Interviewer: The target is a DNA-binding XRE family transcriptional regulator from Oscillospiraceae, possibly just one domain of it: MRGDRLADLRKDKGLTQQDLANELNISYHTISSYETNRSNPDDEMKIKIARIFDVTLDYLLGLIDEQVSFRRDNPVDLTEEGLIRAISEKHRELGEYMELLREVHKSKE
The starting binder is an antibody Fv, with H: for the heavy chain, L: for the light, and each chain numbered sequentially: VH: EVQLVQSGAEVKKPGESLKISCKGSGYSFPSYWVGWVRQMPGKGLEWMGIILTKFSVIRYSPSFQGQVTISADKSISTAYLQWSSLKASDTAMYYCARDIGYGLSPAFDIWGQGTMVTVSS VL: DIQMTQSPSTLSASVGDRVTITCRASQSVGDYLAWYQQRPGKAPKLLIYKASSLQSGVPSRFSGSGSGTEFTLTISSLQPDDFATYYCQHGDKAEGSITFGQGTKVEIK
Structures and outcomes alike are computed, not measured: each mutation's effect is inferred from how a structure prediction model rates the interface.

Interviewer: Start with H:leucine 52 to phenylalanine, in CDR-H2. Does it tend to improve or spoil binding to the target?

Designer: It is predicted to improve it, so this mutant becomes the current lead. H:Leu52 makes only light contact with the target's Lys13 and Leu15, whereas H:Phe52 packs firmly against Leu15. The pose shifts, and H:Phe55 now also packs on the target's Leu20. Presumably the larger aromatic ring offers more nonpolar surface to Leu15.

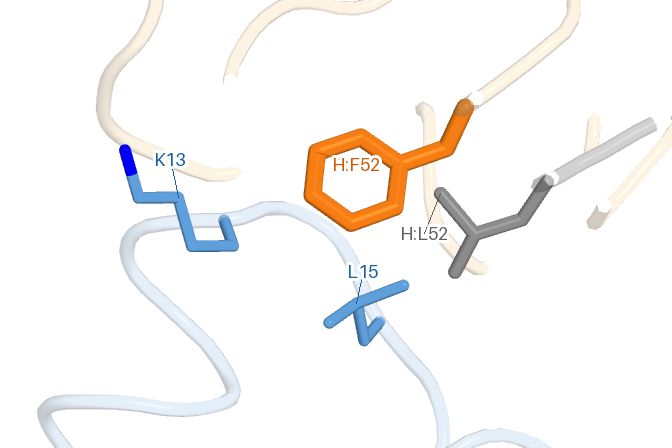
H:leucine 52 (gray) to phenylalanine (orange), with the target's Lys13 and Leu15 in blue. Only one of the repeated predictions is pictured each time, with dashes for its possible hydrogen bonds; some don't hold up in repeat predictions, and the text doesn't count them.

Interviewer: Next, three mutations together: H:valine 57 to proline, H:glycine 103 to asparagine and L:glutamine 55 to phenylalanine. Worth it?

Designer: Probably not; binding is predicted to fall, and the current lead stays. H:Pro57 still packs on the target's Asp19, and L:55 has no steady target contact either way. At H:103, in CDR-H3, glycine's two backbone hydrogen bonds with Asp12 give way to a light touch. H:Phe55 also loses its packing on Leu20 and Ile52. The lost contacts fit the drop, but the three mutations can't be separated.

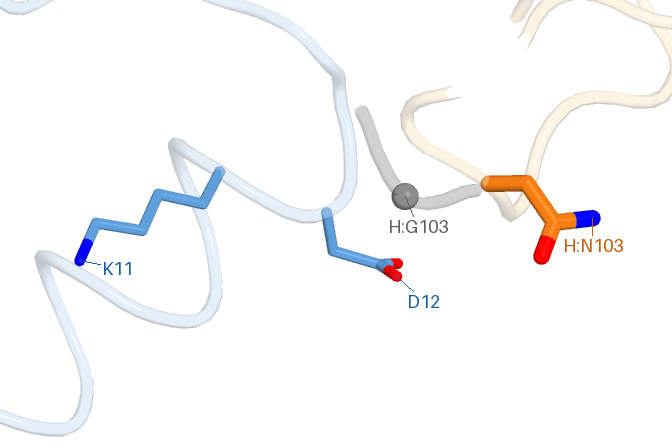
H:glycine 103 to asparagine, near the target's Lys11 and Asp12.

Interviewer: Would the H:arginine 98 to tyrosine mutant be preferred over the current lead?

Designer: No, the current lead is predicted to bind better, and it is kept. This CDR-H3 position has no steady target contact before or after, though the pose shifts. The contacts don't explain the loss.

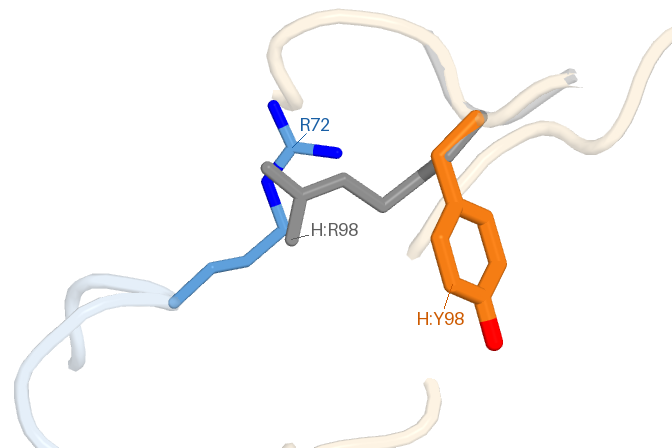
H:arginine 98 to tyrosine, with the target's Arg72 nearby.

Interviewer: Rank H:phenylalanine 52 to tyrosine plus H:glycine 103 to lysine against the current lead.

Designer: The current lead is predicted to bind more strongly, so it stays. H:Tyr52 still packs on the target's Leu15. H:Lys103 keeps one backbone hydrogen bond with Asp12 but loses the other, and H:Ser31 loses its backbone hydrogen bond to Lys13. The weaker backbone network may be the cost, though which mutation is responsible is unclear.

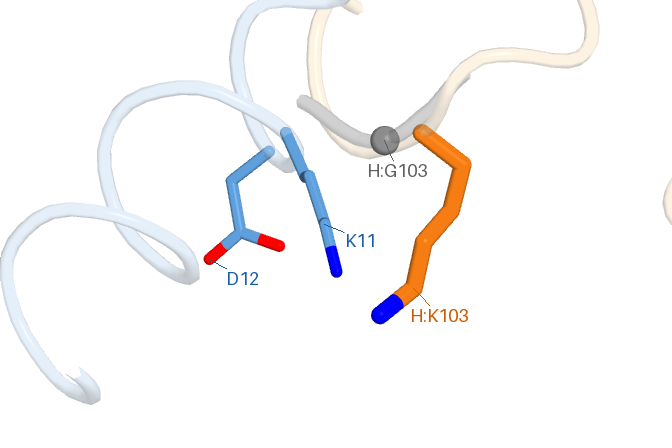
H:glycine 103 to lysine, beside the target's Lys11 and Asp12.

Interviewer: Is binding better after H:phenylalanine 52 to glycine, H:isoleucine 110 to methionine and L:alanine 94 to tyrosine?

Designer: No. It is predicted to be far worse, without even a reliable placement on the target. The lead stays. H:Phe52 was packing on Leu15, and glycine has no side chain to do that, which is a likely part of the damage. L:Ala94, in CDR-L3, was lightly touching Gly14 and Thr16, where tyrosine is much bulkier. H:Ile110 had no steady contact. The shares of blame can't be divided.

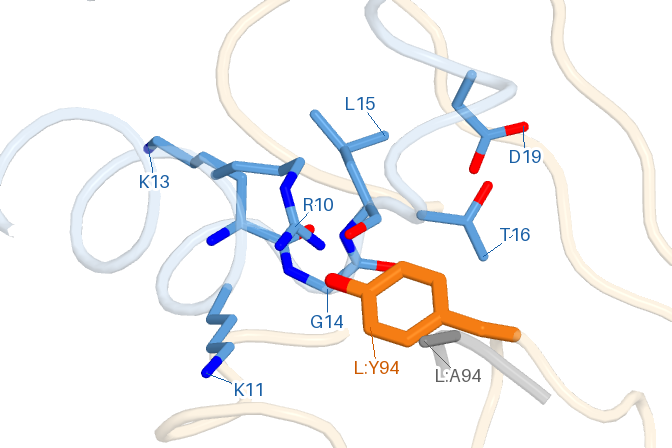
L:alanine 94 to tyrosine, among the target's Arg10, Lys11, Lys13, Gly14, Leu15, Thr16 and Asp19.

Interviewer: Rate H:lysine 54 to tyrosine: helps, hurts or neutral?

Designer: It hurts, and badly, by prediction; the current lead is retained. The side chain of H:Lys54, in CDR-H2, hydrogen-bonds to the backbone of the target's Ile52. With tyrosine, the model no longer settles on a dependable pose. A bulky ring is probably a poor replacement for a slim, flexible, charged chain here.

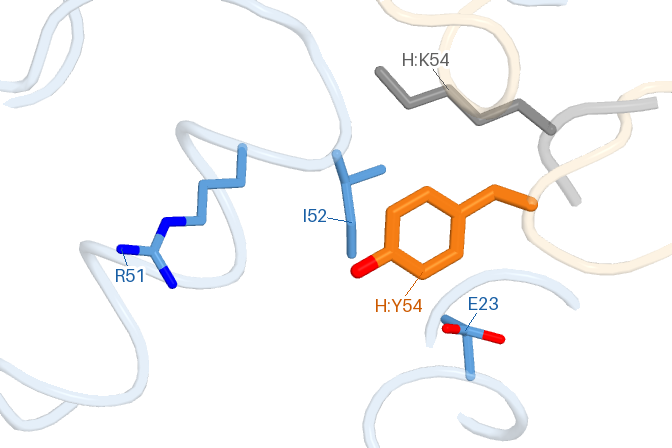
H:lysine 54 to tyrosine, near the target's Glu23, Arg51 and Ile52.

Interviewer: Do H:valine 57 to isoleucine and H:glycine 101 to alanine, made together, tend to improve or spoil binding?

Designer: They are predicted to spoil it severely, so the lead is unchanged. H:Val57 packs on the target's Asp19, and H:Gly101 lies lightly against Asp12 and Lys13. The mutant has no trustworthy pose. Both mutations add bulk, which may crowd a close fit, but the pair doesn't reveal which one matters.

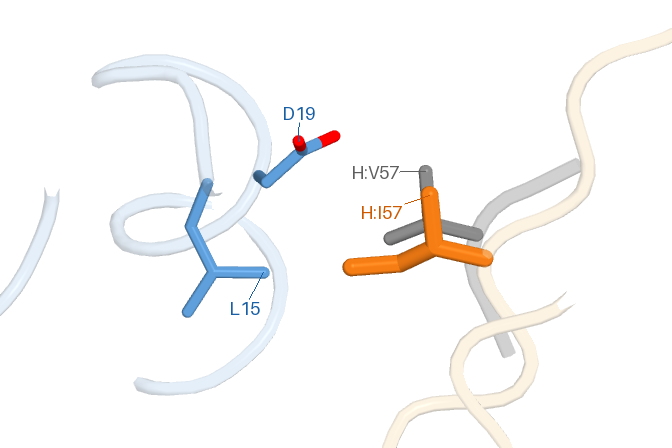
H:valine 57 to isoleucine, beside the target's Leu15 and Asp19.

Interviewer: Thinking about H:arginine 59 to tyrosine. Worth it?

Designer: Probably not; a large fall in binding is predicted, and the lead stays put. H:Arg59 forms a salt bridge with the target's Asp19, and its side chain also hydrogen-bonds to the backbone of Gly14. Tyrosine carries no positive charge, so it can't replace that salt bridge, and the predicted placement becomes unreliable.

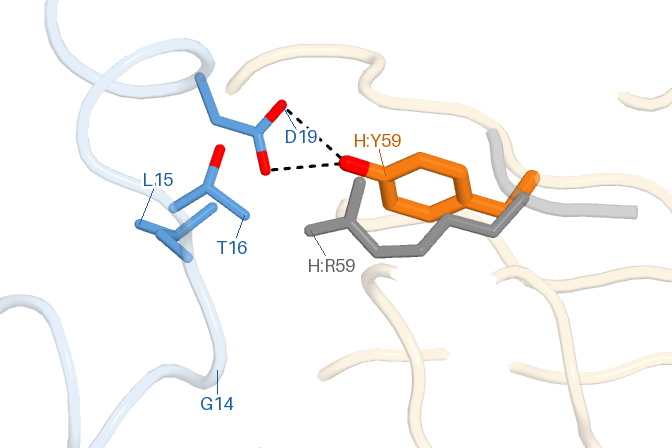
H:arginine 59 to tyrosine, with the target's Gly14, Leu15, Thr16 and Asp19.

Interviewer: Would a mutant with H:serine 31 to aspartate and H:valine 57 to alanine be preferred over the current lead?

Designer: Yes, it is predicted to bind better, and it takes over as the current lead. H:Asp31 keeps the backbone hydrogen bond to the target's Lys13, and its negative charge may suit that lysine. H:Ala57 only grazes Asp19, where valine packed, and H:Leu104 loses its packing on Lys11. The contact list therefore doesn't account for the gain, and the credit stays shared.

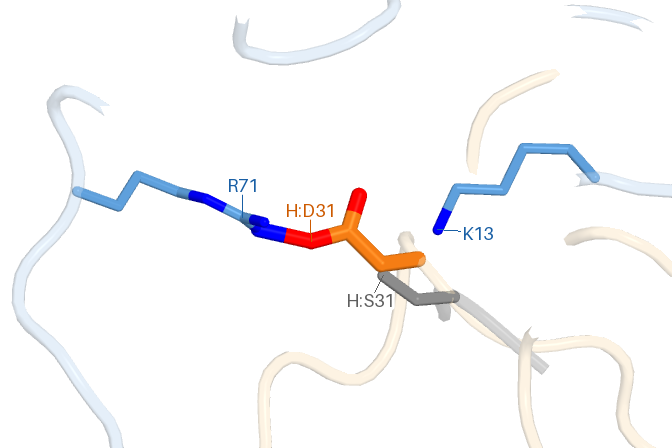
H:serine 31 to aspartate, near the target's Lys13 and Arg71.

Interviewer: Rank H:leucine 104 to proline against the current lead.

Designer: Neither is ahead; they look equivalent by prediction, so the lead isn't replaced. H:Leu104, in CDR-H3, packs on the target's Gly14. H:Pro104 gives that up for light contact with Lys11 and Asp12. The leucine's packing seems to be worth little here.

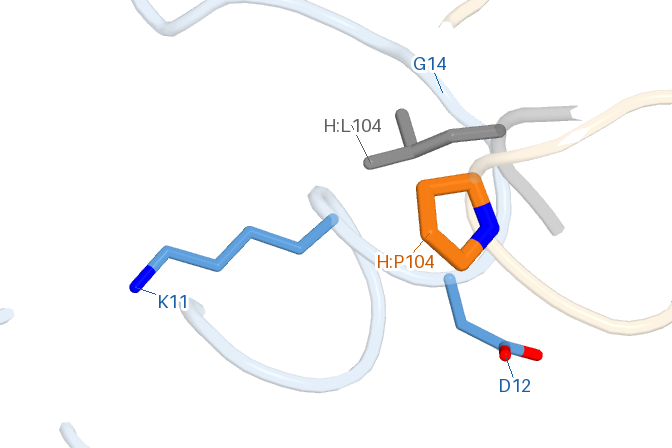
H:leucine 104 to proline, beside the target's Lys11, Asp12 and Gly14.

Interviewer: Is binding better after H:phenylalanine 52 to leucine, combined with that same H:leucine 104 to proline?

Designer: Not better; it is predicted to be about unchanged, and the lead remains. H:Leu52 touches Lys13 and Leu15 only lightly, where phenylalanine packed on both. H:Asp31 loses its backbone bond to Lys13, H:Lys54 its bond to the backbone of Ile52, and H:Phe55 its packing on Asp19. H:Trp33 gains packing on Gly14, which may offset some of that. So phenylalanine's advantage at H:52 doesn't show in this setting.

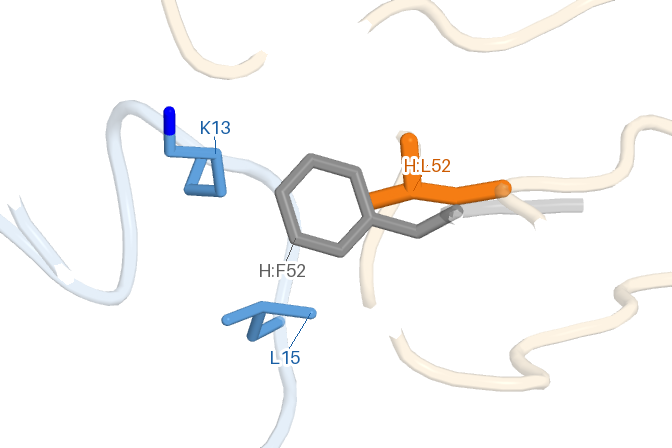
H:phenylalanine 52 to leucine, with the target's Lys13 and Leu15.

Interviewer: Rate H:threonine 53 to alanine, H:tyrosine 102 to phenylalanine and L:serine 97 to valine as a set.

Designer: The set helps, by prediction, and this mutant is the new current lead. H:53 and L:97 have no steady target contact before or after, and H:Phe102 brushes Asp12 just as tyrosine did. Elsewhere, H:Leu104 regains packing on Lys11 while H:Asp31 loses its backbone bond to Lys13. Those contacts don't clearly explain the improvement.

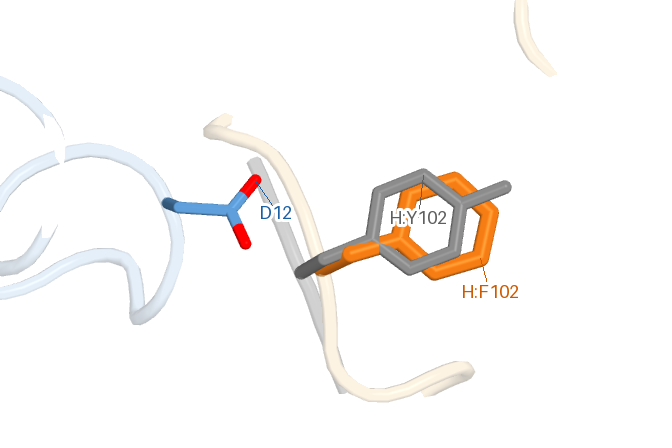
H:tyrosine 102 to phenylalanine, near the target's Asp12.

Interviewer: Turning to CDR-L3, do L:lysine 93 to threonine and L:alanine 94 to glutamine improve or spoil binding?

Designer: They are predicted to spoil it, by a wide margin, so the lead holds. L:Thr93 still packs on the target's Gly14. L:Gln94 packs there too, and its side chain bonds to the backbone of Leu15, but the backbone-to-backbone hydrogen bond L:Ala94 made with Gly14 is gone. H:Gly103 also loses one of its bonds to Asp12. H:Trp33 and H:Ala57 gain packing, on Leu15 and Asp19. New contacts evidently don't guarantee a better mutant; losing backbone pairing may matter more.

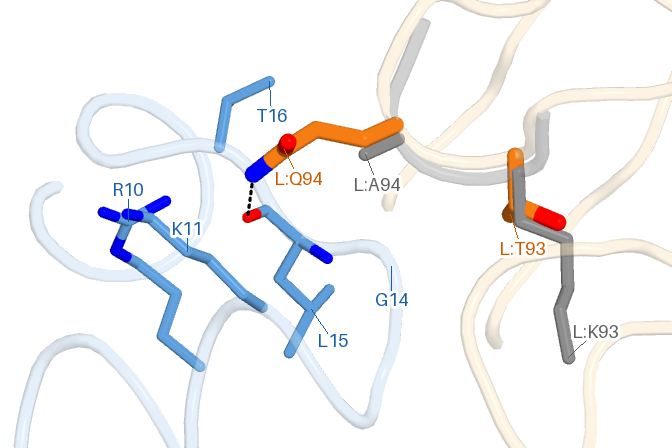
L:lysine 93 to threonine and L:alanine 94 to glutamine, around the target's Arg10, Lys11, Gly14, Leu15 and Thr16.

Interviewer: Then L:lysine 93 to arginine alone. Worth it?

Designer: Probably not; binding is predicted to fall sharply, and the lead stays. L:Lys93 packs on the target's Gly14, but with arginine the pose can't be trusted. Both side chains are positively charged, so charge alone isn't enough; arginine's larger head group may fit poorly.

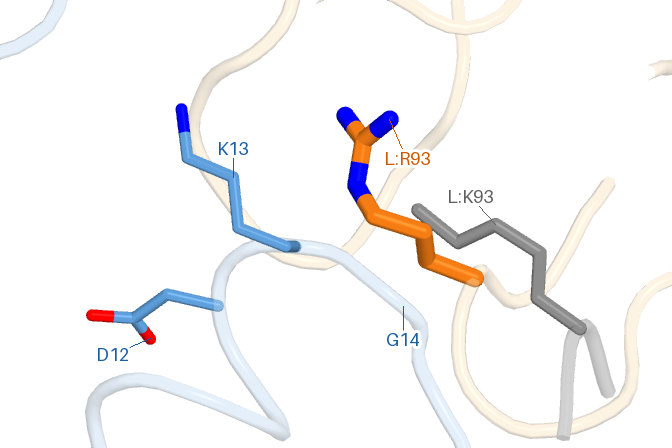
L:lysine 93 to arginine, beside the target's Asp12, Lys13 and Gly14.

Interviewer: Would H:tryptophan 33 to threonine with H:leucine 104 to glutamine be preferred over the current lead?

Designer: No, the current lead is predicted to bind far better, and it is kept. H:Thr33 still bonds to the backbone of Lys13 but loses tryptophan's packing on Gly14. H:Gln104 gains a hydrogen bond to the target's Asp8 and keeps its packing on Lys11, but not on Gly14. The pose shifts, breaking the salt bridge between H:Arg59 and Asp19 and one bond between H:Gly103 and Asp12. Replacing a large aromatic with a small polar residue is a plausible contributor, though the pair isn't separated.

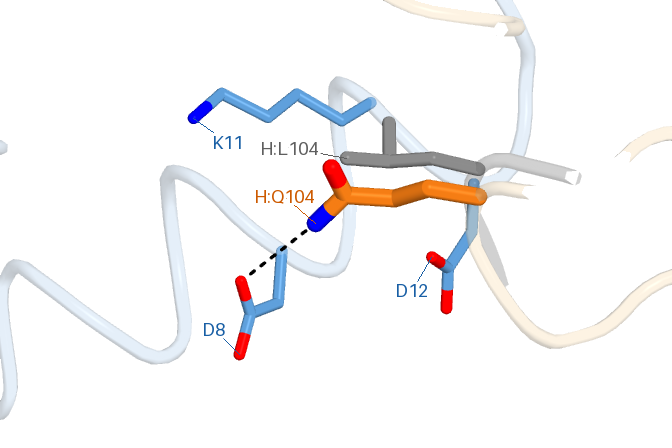
H:leucine 104 to glutamine, near the target's Asp8, Lys11 and Asp12.

Interviewer: Rank H:leucine 104 to proline plus H:proline 106 to alanine against the current lead.

Designer: The mutant is predicted to be stronger and becomes the current lead. H:Pro104 only skims Lys11, losing leucine's packing there and on Gly14, and H:106 has no steady contact either way. H:Gly101, however, gains a backbone hydrogen bond to the target's Lys13, which may help. The proline alone made no difference in an earlier lead, but that doesn't prove the alanine is responsible.

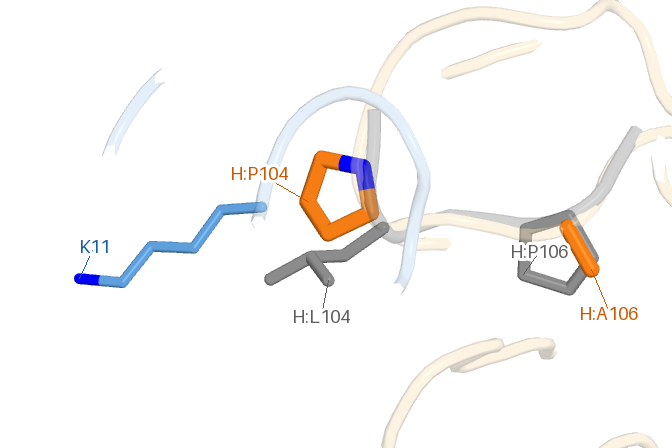
H:leucine 104 to proline and H:proline 106 to alanine, with the target's Lys11.

Interviewer: Is binding better after H:arginine 98 to isoleucine, or not?

Designer: Not; it is predicted to be worse, so the lead stays. H:Arg98 now lightly touches the target's Asp73 and Asn74, and isoleucine touches neither. H:Gly101 loses its backbone bond to Lys13, and H:Gly103 one of its bonds to Asp12, while H:Lys54 gains packing on Ile52. Losing a positive charge close to Asp73 may contribute.

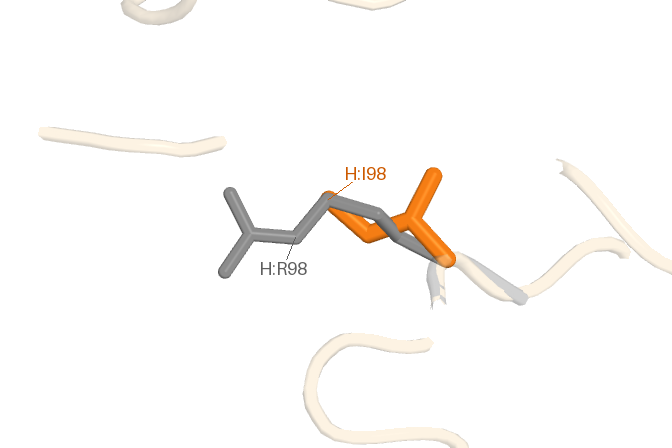
H:arginine 98 to isoleucine, with no target residue close enough to be drawn.

Interviewer: Rate H:arginine 59 to threonine, H:phenylalanine 102 to tyrosine and L:alanine 94 to glycine together.

Designer: Together they hurt badly, by prediction, and the lead stands. H:Arg59 holds the salt bridge to Asp19, which uncharged threonine can't form. H:Phe102 only grazes Asp12 and Arg71, and L:Ala94 has its backbone pairing with Gly14. No dependable pose remains. The lost charge is a likely factor, but the mutations came as a group.

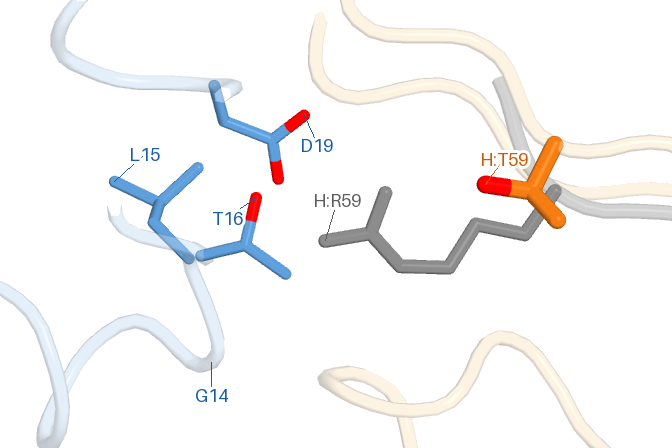
H:arginine 59 to threonine, near the target's Gly14, Leu15, Thr16 and Asp19.

Interviewer: So which design finishes as the best?

Designer: The mutant that brought in H:Pro104 and H:Ala106, on top of the mutations carried forward before it. It is predicted to be far better than the start: VH: EVQLVQSGAEVKKPGESLKISCKGSGYSFPDYWVGWVRQMPGKGLEWMGIIFAKFSAIRYSPSFQGQVTISADKSISTAYLQWSSLKASDTAMYYCARDIGFGPSAAFDIWGQGTMVTVSS VL: DIQMTQSPSTLSASVGDRVTITCRASQSVGDYLAWYQQRPGKAPKLLIYKASSLQSGVPSRFSGSGSGTEFTLTISSLQPDDFATYYCQHGDKAEGVITFGQGTKVEIK

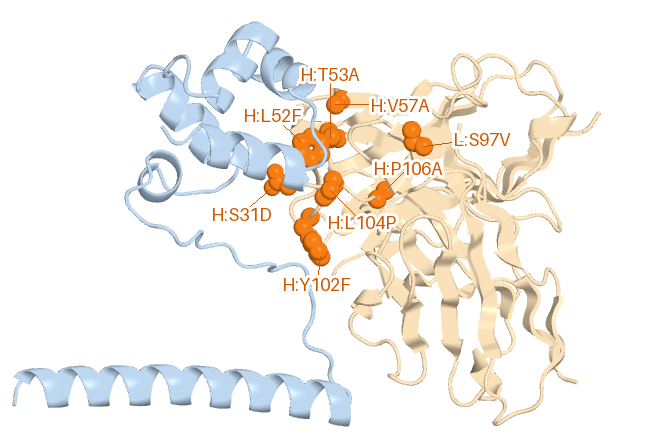
The whole complex, target pale blue and binder pale orange, with side chains that differ from the start as orange spheres.

Interviewer: What does this target want from a binder?

Designer: The predictions favor a positive charge at H:59, where arginine meets Asp19 and the backbone of Gly14; both replacements fare far worse, one of them on its own. They favor lysine at H:54, reaching the backbone of Ile52, and lysine at L:93, against Gly14, where even arginine fails.

At H:52, an aromatic that covers Leu15 looks useful, though leucine draws level in a later setting. H:Phe55, never mutated, packs across Leu15, Asp19, Leu20, Glu23 and Ile52, so a large aromatic seems suited there. H:Trp33 is probably worth keeping too, though it was only changed alongside H:104.

Small residues seem best at H:101, H:103 and L:94, whose backbones bond to Lys13, Asp12 and Gly14; every replacement there coincides with a loss, but always in company. H:57 tolerates alanine, while proline and isoleucine appear only in losing groups. H:104 is forgiving of proline, and H:98 favors arginine over tyrosine or isoleucine, for reasons only partly visible.

What to avoid, then, is removing the charge at H:59, adding bulk near Gly14, or trading backbone bonds for new side-chain contacts. Whether any of these designs really binds remains unknown.